The target is Spore-associated protein A, with the sequence: MQAVGATLTAVGAIGAGLLVTAPAAGAATAGATASYNGVCGSGYKVVNSMPIGSTGTVYLTYNSATGKNCTVTIRNTTGTPTYMVAYVRNIESGADQYDEGDYRSYAGPVYVSARGACVEWGGVIGNLQAWNYGSNCGALAAKAPQKDWFAGQR

We start from a 68-residue minibinder with the sequence: QRYTASERRLLAADEVLQEAQELGEVTPEILEAFEAAGRRIVEEGLDDKLPIPARFVYKRYQRLLEER

Predicted starting complex, target first:
Amino acid sequence: MQAVGATLTAVGAIGAGLLVTAPAAGAATAGATASYNGVCGSGYKVVNSMPIGSTGTVYLTYNSATGKNCTVTIRNTTGTPTYMVAYVRNIESGADQYDEGDYRSYAGPVYVSARGACVEWGGVIGNLQAWNYGSNCGALAAKAPQKDWFAGQR
Amino acid sequence: QRYTASERRLLAADEVLQEAQELGEVTPEILEAFEAAGRRIVEEGLDDKLPIPARFVYKRYQRLLEER
């Protein structure tokens, strides 16, 4: 029996699935860093992520069929329930969703319709947090005001 | 719109601080700007009305004060 995560990942890679989806090898082997767990559902693909200190990662996913972004915050180590948040907001419409609680493994999924719009997103694990104040603007990236989100605050 | 001017200053300062922490380049000036923005939130009585993410960024400011 090969190592649980690494062995299954290696077999998948040899079987072509891992090579096509190679994110599992990098994420799974990066110092016990948890990878995206698929909880956003069918059709959602990771389009961005941010580390939350050394304790976990917040993932931003997108489903092109539905036009929705989904955010999930995932701990590197499942354990005693710890305060966690997952958050996503469509900057243009103002629609948002968050999940907050004491969780063993992940917070979320949370969703927003965001086709062609920038999203504000992030997560919390314990006293650590990461936020992105505007990203993943779809086909309108050239018009996206990511850099200008705080222009009135210099 | 969503944020008051003081809240926008807090989030802007947090963005700088977050990037500096990732690069290992936090300076006294970056910390002072973040702390000043947090003080402004308290002075304006905004601290119990903050939307996400500002609510959690303000909690980071509070923890920084406790560490000093």
């Amino acid at each position: 029996m090969q190592a649980v995560g690494a062995t299954l990942t290696a077999v998948g890679a040899i079987g072509a699935g891992l090579l096509v989806t190679a994110p599992a090898a990098g994420a799974a082997t990066a110092g016990a860093t948890a990878s995206y767990n698929g909880v956003c559902g069918s059709g959602y693909k990771v389009v961005n992520s941010m580390p939350i200190g050394s304790t976990g990662t917040v993932y931003l996913t997108y489903n092109s069929a539905t036009g929705k972004n989904c955010t999930v915050t995932i701990r590197n180590t499942t354990g005693t329930p710890t305060y966690m948040v997952a958050y996503v907001r469509n900057i243009e419409s103002g629609a948002d969703q968050y999940d907050e609680g004491d969780y063993r493994s992940y917070a979320g999924p949370v969703y927003v319709s965001a086709r062609g719009a920038c999203v504000e997103w992030g997560g919390v694990i314990g006293n650590l947090q990461a936020w992105n104040y505007g990203s993943n603007c779809g086909a309108l990236a050239a018009k996206a005001p990511q850099k200008d989100w705080f222009a009135g605050q210099r | 719109q969503r944020y008051t001017a003081s809240e926008r200053r807090l989030l802007a300062a947090d963005e700088v601080l977050q990037e500096a922490q990732e690069l290992g380049e936090v300076t006294p000036e970056i910390l002072e700007a973040f702390e000043a923005a947090g003080r402004r939130i308290v002075e304006e009585g905004l601290d119990d009305k903050l939307p996400i993410p500002a609510r959690f960024v303000y909690k980071r400011y509070q923890r920084l004060l406790e560490e000093r």

Every structure and binding outcome here is a computational prediction, and none has been measured.

Our first design, R8V/R60A, is predicted to bind about as tightly as the starting binder. In helix 1, the binder's Val8 keeps the arginine's contact with target Gln153 and adds Phe150, while Ala60 in helix 3 only grazes target Gln129. The pose shifts, and binder Ile52 loses its backbone hydrogen bond to target Tyr87. Gains and losses may simply cancel. The starting binder remains the parent, the best design so far, on which we build until something improves on it.

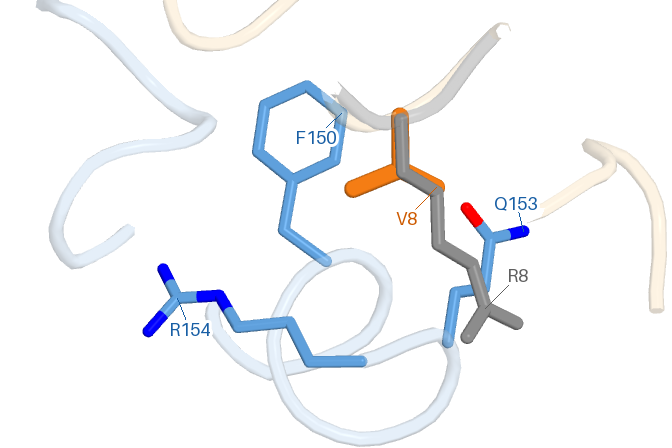
R8V is shown with the old binder laid onto the new pose, the old side chain in gray, the new one in orange, and target Phe150, Gln153 and Arg154 in blue. Only one of the repeated predictions is pictured each time, with dashes for its possible hydrogen bonds; the discussion ignores those that don't recur across predictions.

With V16I/L65I, predicted binding is essentially unchanged. These binder positions, in helices 1 and 3, make no lasting contact with the target before or after, and both stay aliphatic.

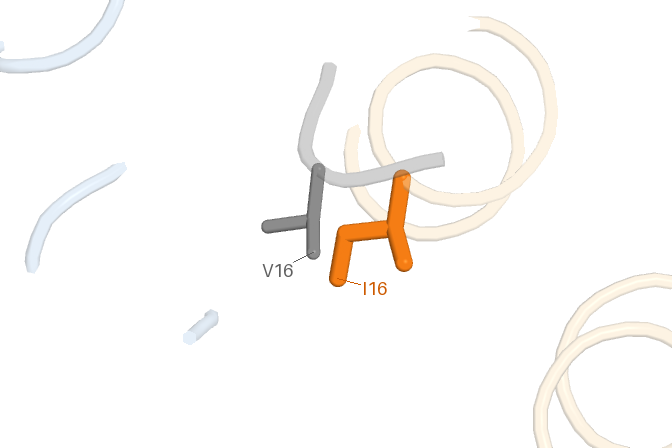
V16I has no target residue close enough to be drawn.

R2V/K59L also leaves predicted binding about where it was. The binder's Arg2, in the opening loop, forms a salt bridge with target Asp96 but also lies against the like-charged Arg89. Valine gives up attraction and repulsion together, which may be an even trade. In helix 3, binder Lys59 has only a glancing contact with target Tyr83 to lose.

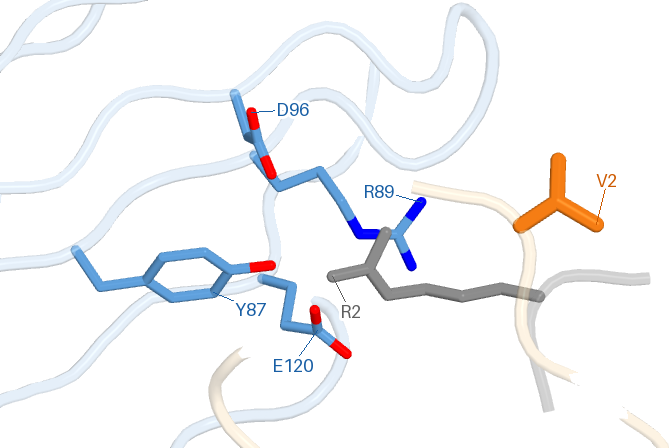
R2V appears with target Tyr87, Arg89, Asp96 and Glu120.

P28A/P51H is predicted to make little difference to binding. It replaces two binder prolines, one in helix 2 and one in the loop before helix 3. Neither the old residues nor the new ones engage the target consistently.

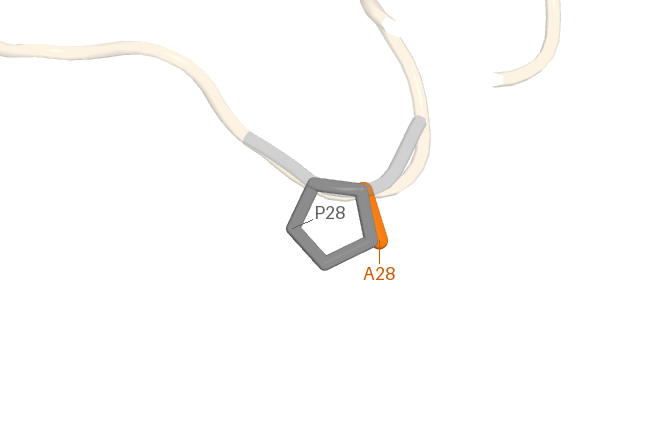
P28A is shown with the old binder laid onto the new pose and no target residue in drawing range.

For I52L, the prediction is binding on a par with the parent. In binder helix 3, leucine still rests against target Tyr87 and Tyr98 and keeps the backbone hydrogen bond to Tyr87, though it loses Trp131. This aromatic patch seems to accept either branching pattern.

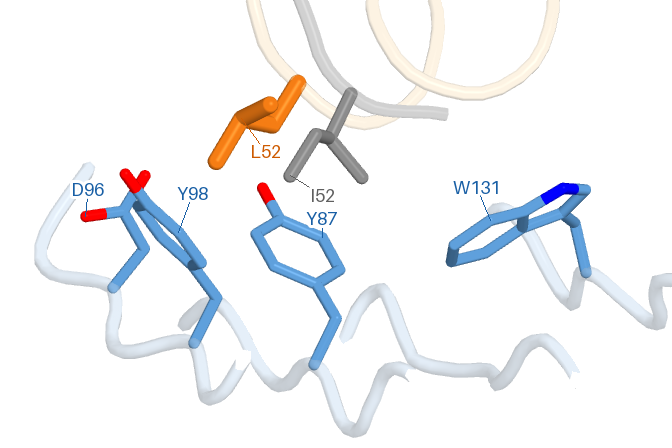
I52L is drawn with target Tyr87, Asp96, Tyr98 and Trp131.

P53A/R63M is predicted to bind more weakly. Its placement on the target is uncertain, so we must reason from the parent's helix 3. There, Pro53 nestles among target Tyr87, Glu120, Trp131 and Tyr133, and Arg63 leans on target Asn127. Proline rings fit well against aromatic faces, and alanine may fill that space poorly, but either substitution could be responsible.

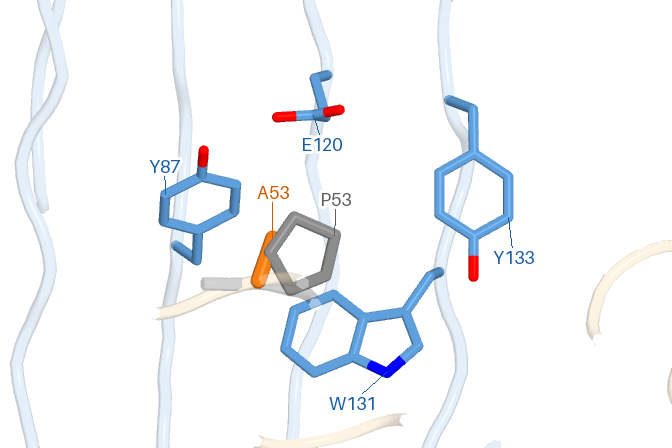
P53A, laid onto the parent's pose, appears with target Tyr87, Glu120, Trp131 and Tyr133.

R2W/V57F is predicted to impair binding, and it yields no reliable pose. In the parent, Arg2 pairs with target Asp96, and Val57 in helix 3 hydrogen-bonds through its backbone to target Gln129. We have already seen Arg2 replaced without apparent cost, so added bulk at one position or the other is a likelier cause than the missing salt bridge.

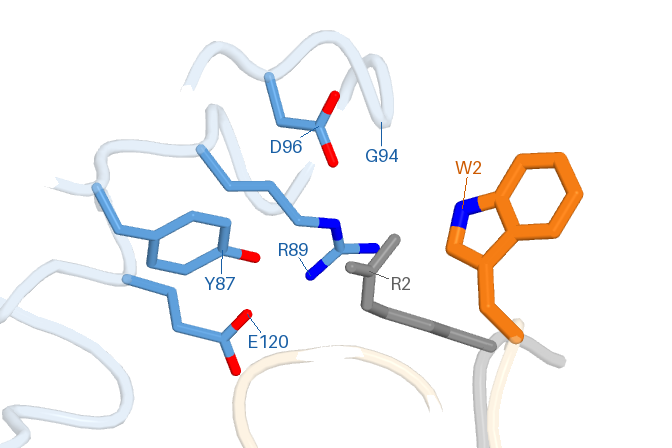
R2W, laid onto the parent's pose, is shown near target Tyr87, Arg89, Asp96 and Glu120.

With R8V/F56D, predicted binding is far weaker, and the binder cannot be placed with confidence. The parent's Arg8 touches target Gln153, while its Phe56, in helix 3, lies against target Tyr83, Val85, Val124 and Trp131. Because R8V was tolerated in another pairing, suspicion falls on F56D. Aspartate would bring a small, charged group to a hydrophobic surface where it is costly to shed water.

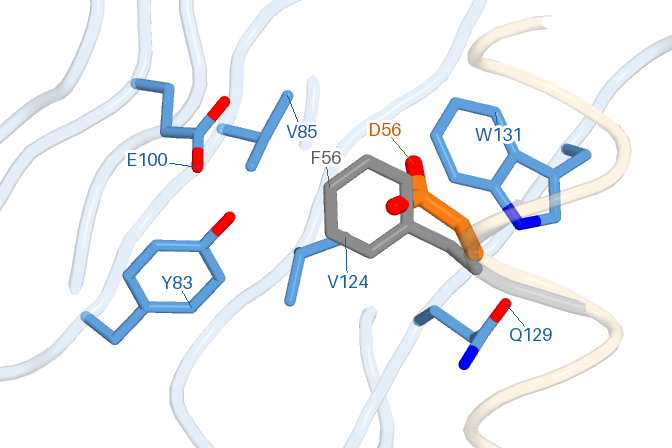
F56D, laid onto the parent's pose, is seen with target Tyr83, Val85, Val124 and Trp131.

I52Y is predicted to bind about as well as the parent. Like leucine, the binder's new tyrosine stays against target Tyr87 and Tyr98 and lets go of Trp131. It also loses the backbone hydrogen bond to Tyr87, which suggests that this bond is dispensable.

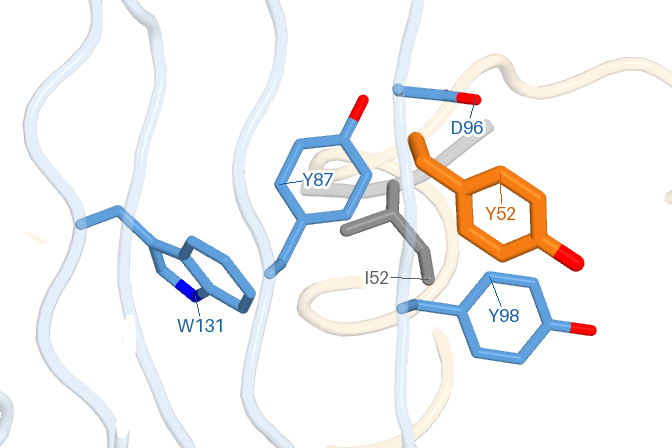
I52Y is shown beside target Tyr87, Asp96, Tyr98 and Trp131.

Predicted binding is weaker for L11W/R63Y. In the parent, Leu11 in helix 1 fits against target Tyr133 and Phe150, and Arg63 meets target Asn127. A large ring may crowd either spot, but with two substitutions and no trustworthy pose we cannot say which.

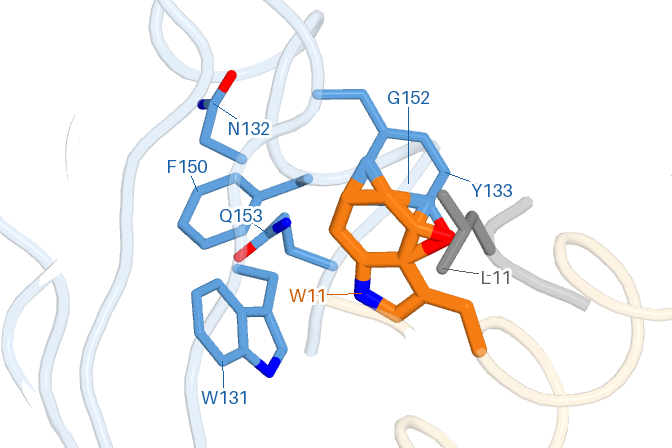
L11W appears with nearby target residues, including Trp131, Tyr133 and Phe150.

L11V has no appreciable effect on predicted binding. The binder's shorter side chain still reaches target Tyr133, though no longer Phe150. A smaller aliphatic residue is apparently sufficient here.

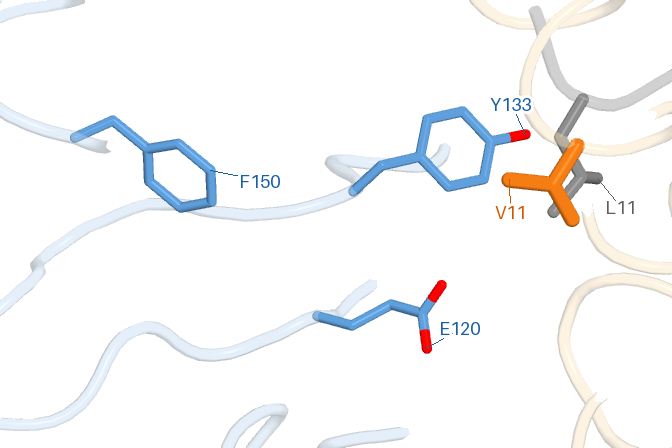
L11V is drawn with target Glu120, Tyr133 and Phe150.

E7W/I52T is predicted to bind more weakly, with its pose left in doubt. The parent's Glu7, in helix 1, has no persistent target contact, whereas its Ile52 sits against target Tyr87, Tyr98 and Trp131. Threonine may be too small and polar to cover rings that isoleucine, leucine and tyrosine all reach, although the new tryptophan could also contribute.

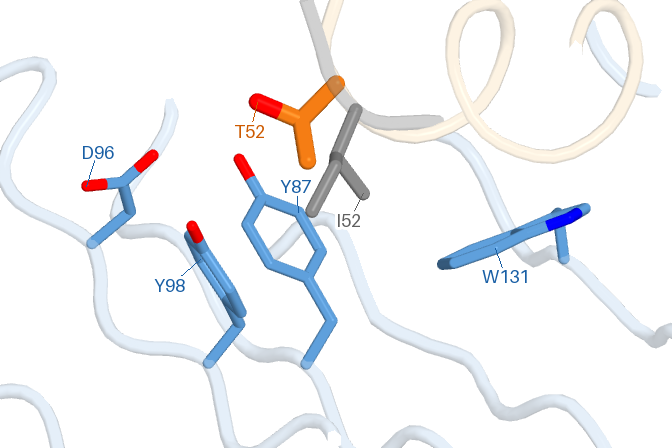
I52T is seen with target Tyr87, Asp96, Tyr98 and Trp131.

R2P/P51H is predicted to improve binding, and it becomes the parent. Neither new loop residue holds onto the target, and Arg2's contacts with target Arg89 and Asp96 disappear. Elsewhere, binder Gln18 gains contact with target Leu128 and a hydrogen bond to the Gln129 backbone, and binder Phe56 reaches target Tyr98. The binder's Ile52 and Arg60 give up some contacts. Since removing Arg2 and introducing His51 each made little difference in other pairings, the benefit may come from proline itself or from the combination, perhaps by changing how the binder sits.

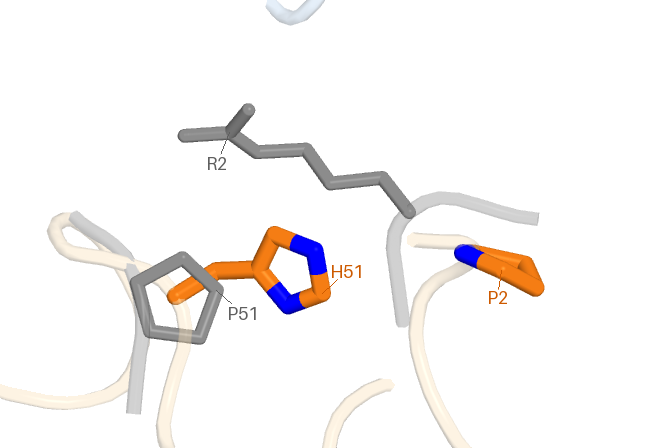
R2P/P51H is shown with the old binder laid onto the new pose and no target residue near enough to draw.

On this new parent, R55E/R63K is predicted to bind far more weakly. No dependable pose emerges. In the parent's helix 3, Arg55 just brushes target Tyr98, and Arg63 now hydrogen-bonds to target Asn127. Lysine keeps the charge but may not reproduce arginine's reach and bonding geometry, while R55E reverses a charge at the edge of the interface. We cannot separate the two effects.

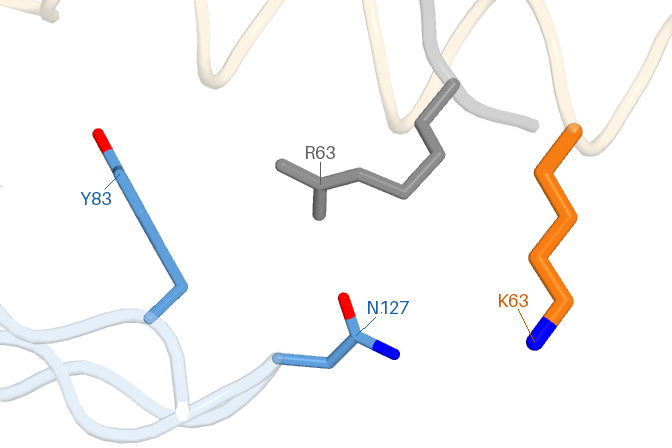
R63K, laid onto the parent's pose, appears with target Tyr83 and Asn127.

D14N makes predicted binding far stronger, and we carry it forward. In the starting binder, Asp14 of helix 1 hydrogen-bonds to target Tyr133, but in the current parent it has no stable contact, and neither does the asparagine. New contacts appear elsewhere: binder Ala12 meets target Gln153, binder Phe56 meets target Val124, and binder Glu22 hydrogen-bonds to the backbone of target Ser54. Asparagine removes a negative charge with little change in size, so electrostatics may matter, but the local contacts do not explain so large a gain.

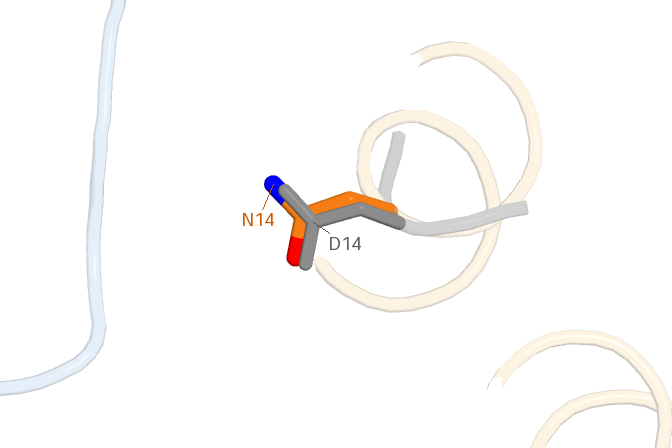
D14N is shown with no target residue within drawing distance.

Q21M/R60L is predicted to bind more tightly and takes over as the parent. In binder helix 1, Gln21 hardly reaches target Leu128, whereas methionine settles against both Asn127 and Leu128. In helix 3, binder Leu60 stays against target Asn127 but loses the arginine's hydrogen bond to its backbone. Binder Gln18 now bonds to that backbone, and binder Asn14 to target Gln129, while the recently gained Ala12 and Glu22 contacts lapse. Nonpolar side chains plausibly suit the surface around target Leu128, though neither substitution can take sole credit.

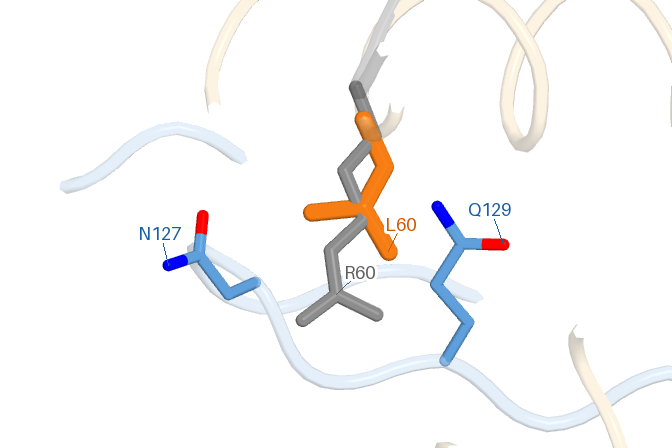
R60L is drawn with target Asn127 and Gln129.

E15D/F56Q is predicted to impair binding severely. In helix 1, binder Asp15 keeps the glutamate's contact with target Phe150. Binder Gln56 still touches target Tyr83 and Trp131, and even adds Val124 and a hydrogen bond to Tyr83, but it loses Val85, Tyr98 and Glu100. A new hydrogen bond probably cannot replace the ring's broad nonpolar contact. That reading agrees with the design containing F56D, although a cost from E15D remains possible.

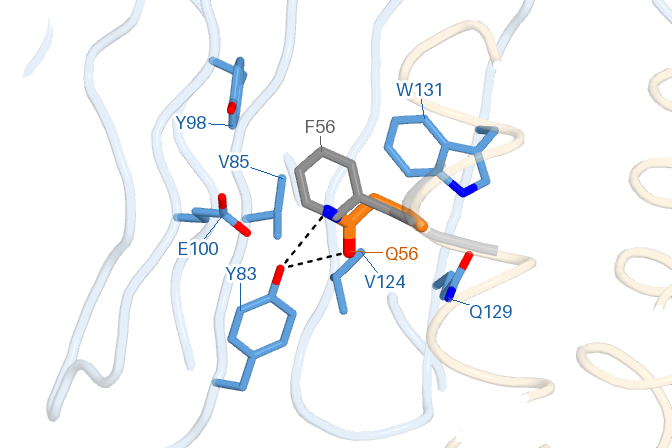
F56Q appears among target residues including Tyr83, Val85, Tyr98, Val124 and Trp131.

The best design overall therefore carries R2P/D14N/Q21M/P51H/R60L and is predicted to bind far more tightly than the starting binder.

Its sequence is: QPYTASERRLLAANEVLQEAMELGEVTPEILEAFEAAGRRIVEEGLDDKLHIPARFVYKLYQRLLEER

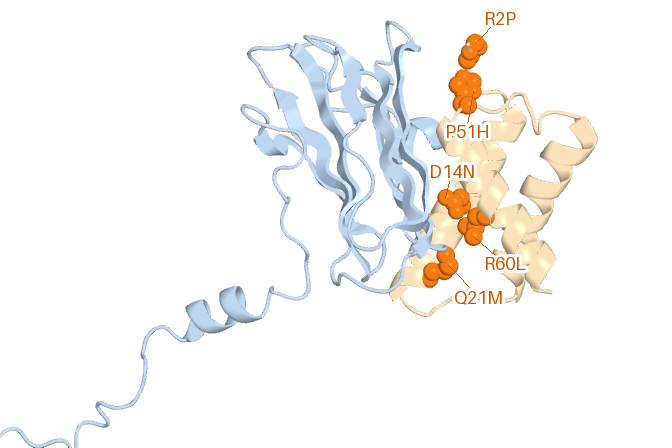
The whole final complex shows the target in pale blue, the binder in pale orange, and side chains that differ from the start as orange spheres.

So what does this target want from a binder? The predictions favor nonpolar side chains from helix 3 against the aromatic face of the target's strands, around Tyr83, Tyr87, Tyr98 and Trp131. On the binder, that means phenylalanine at 56, proline at 53, and a sizeable side chain at 52, where isoleucine, leucine and tyrosine fare alike. Binder Tyr3, Arg8, Leu11, Ala12 and Glu15 cover the patch around target Trp149 and Phe150, with valine also tolerated at 11.

Around target Asn127, Leu128 and Gln129, the predictions favor mixed chemistry: the binder's Met21 and Leu60 supply nonpolar contact, while its Asn14, Gln18 and Arg63 supply hydrogen bonds. Neutral asparagine in place of aspartate at 14 is the one gain traced to a single substitution. Binder Pro2 and His51 are favored as a pair, despite having no lasting target contact.

The things to avoid are less certain, because each comes from a double substitution. On the binder, the predictions argue most strongly against a polar or charged residue at 56 and against combining glutamate at 55 with lysine at 63. They also suggest caution about shrinking 52 or 53, otherwise replacing Arg63, or putting bulky aromatic rings at 2, 7, 11 or 57.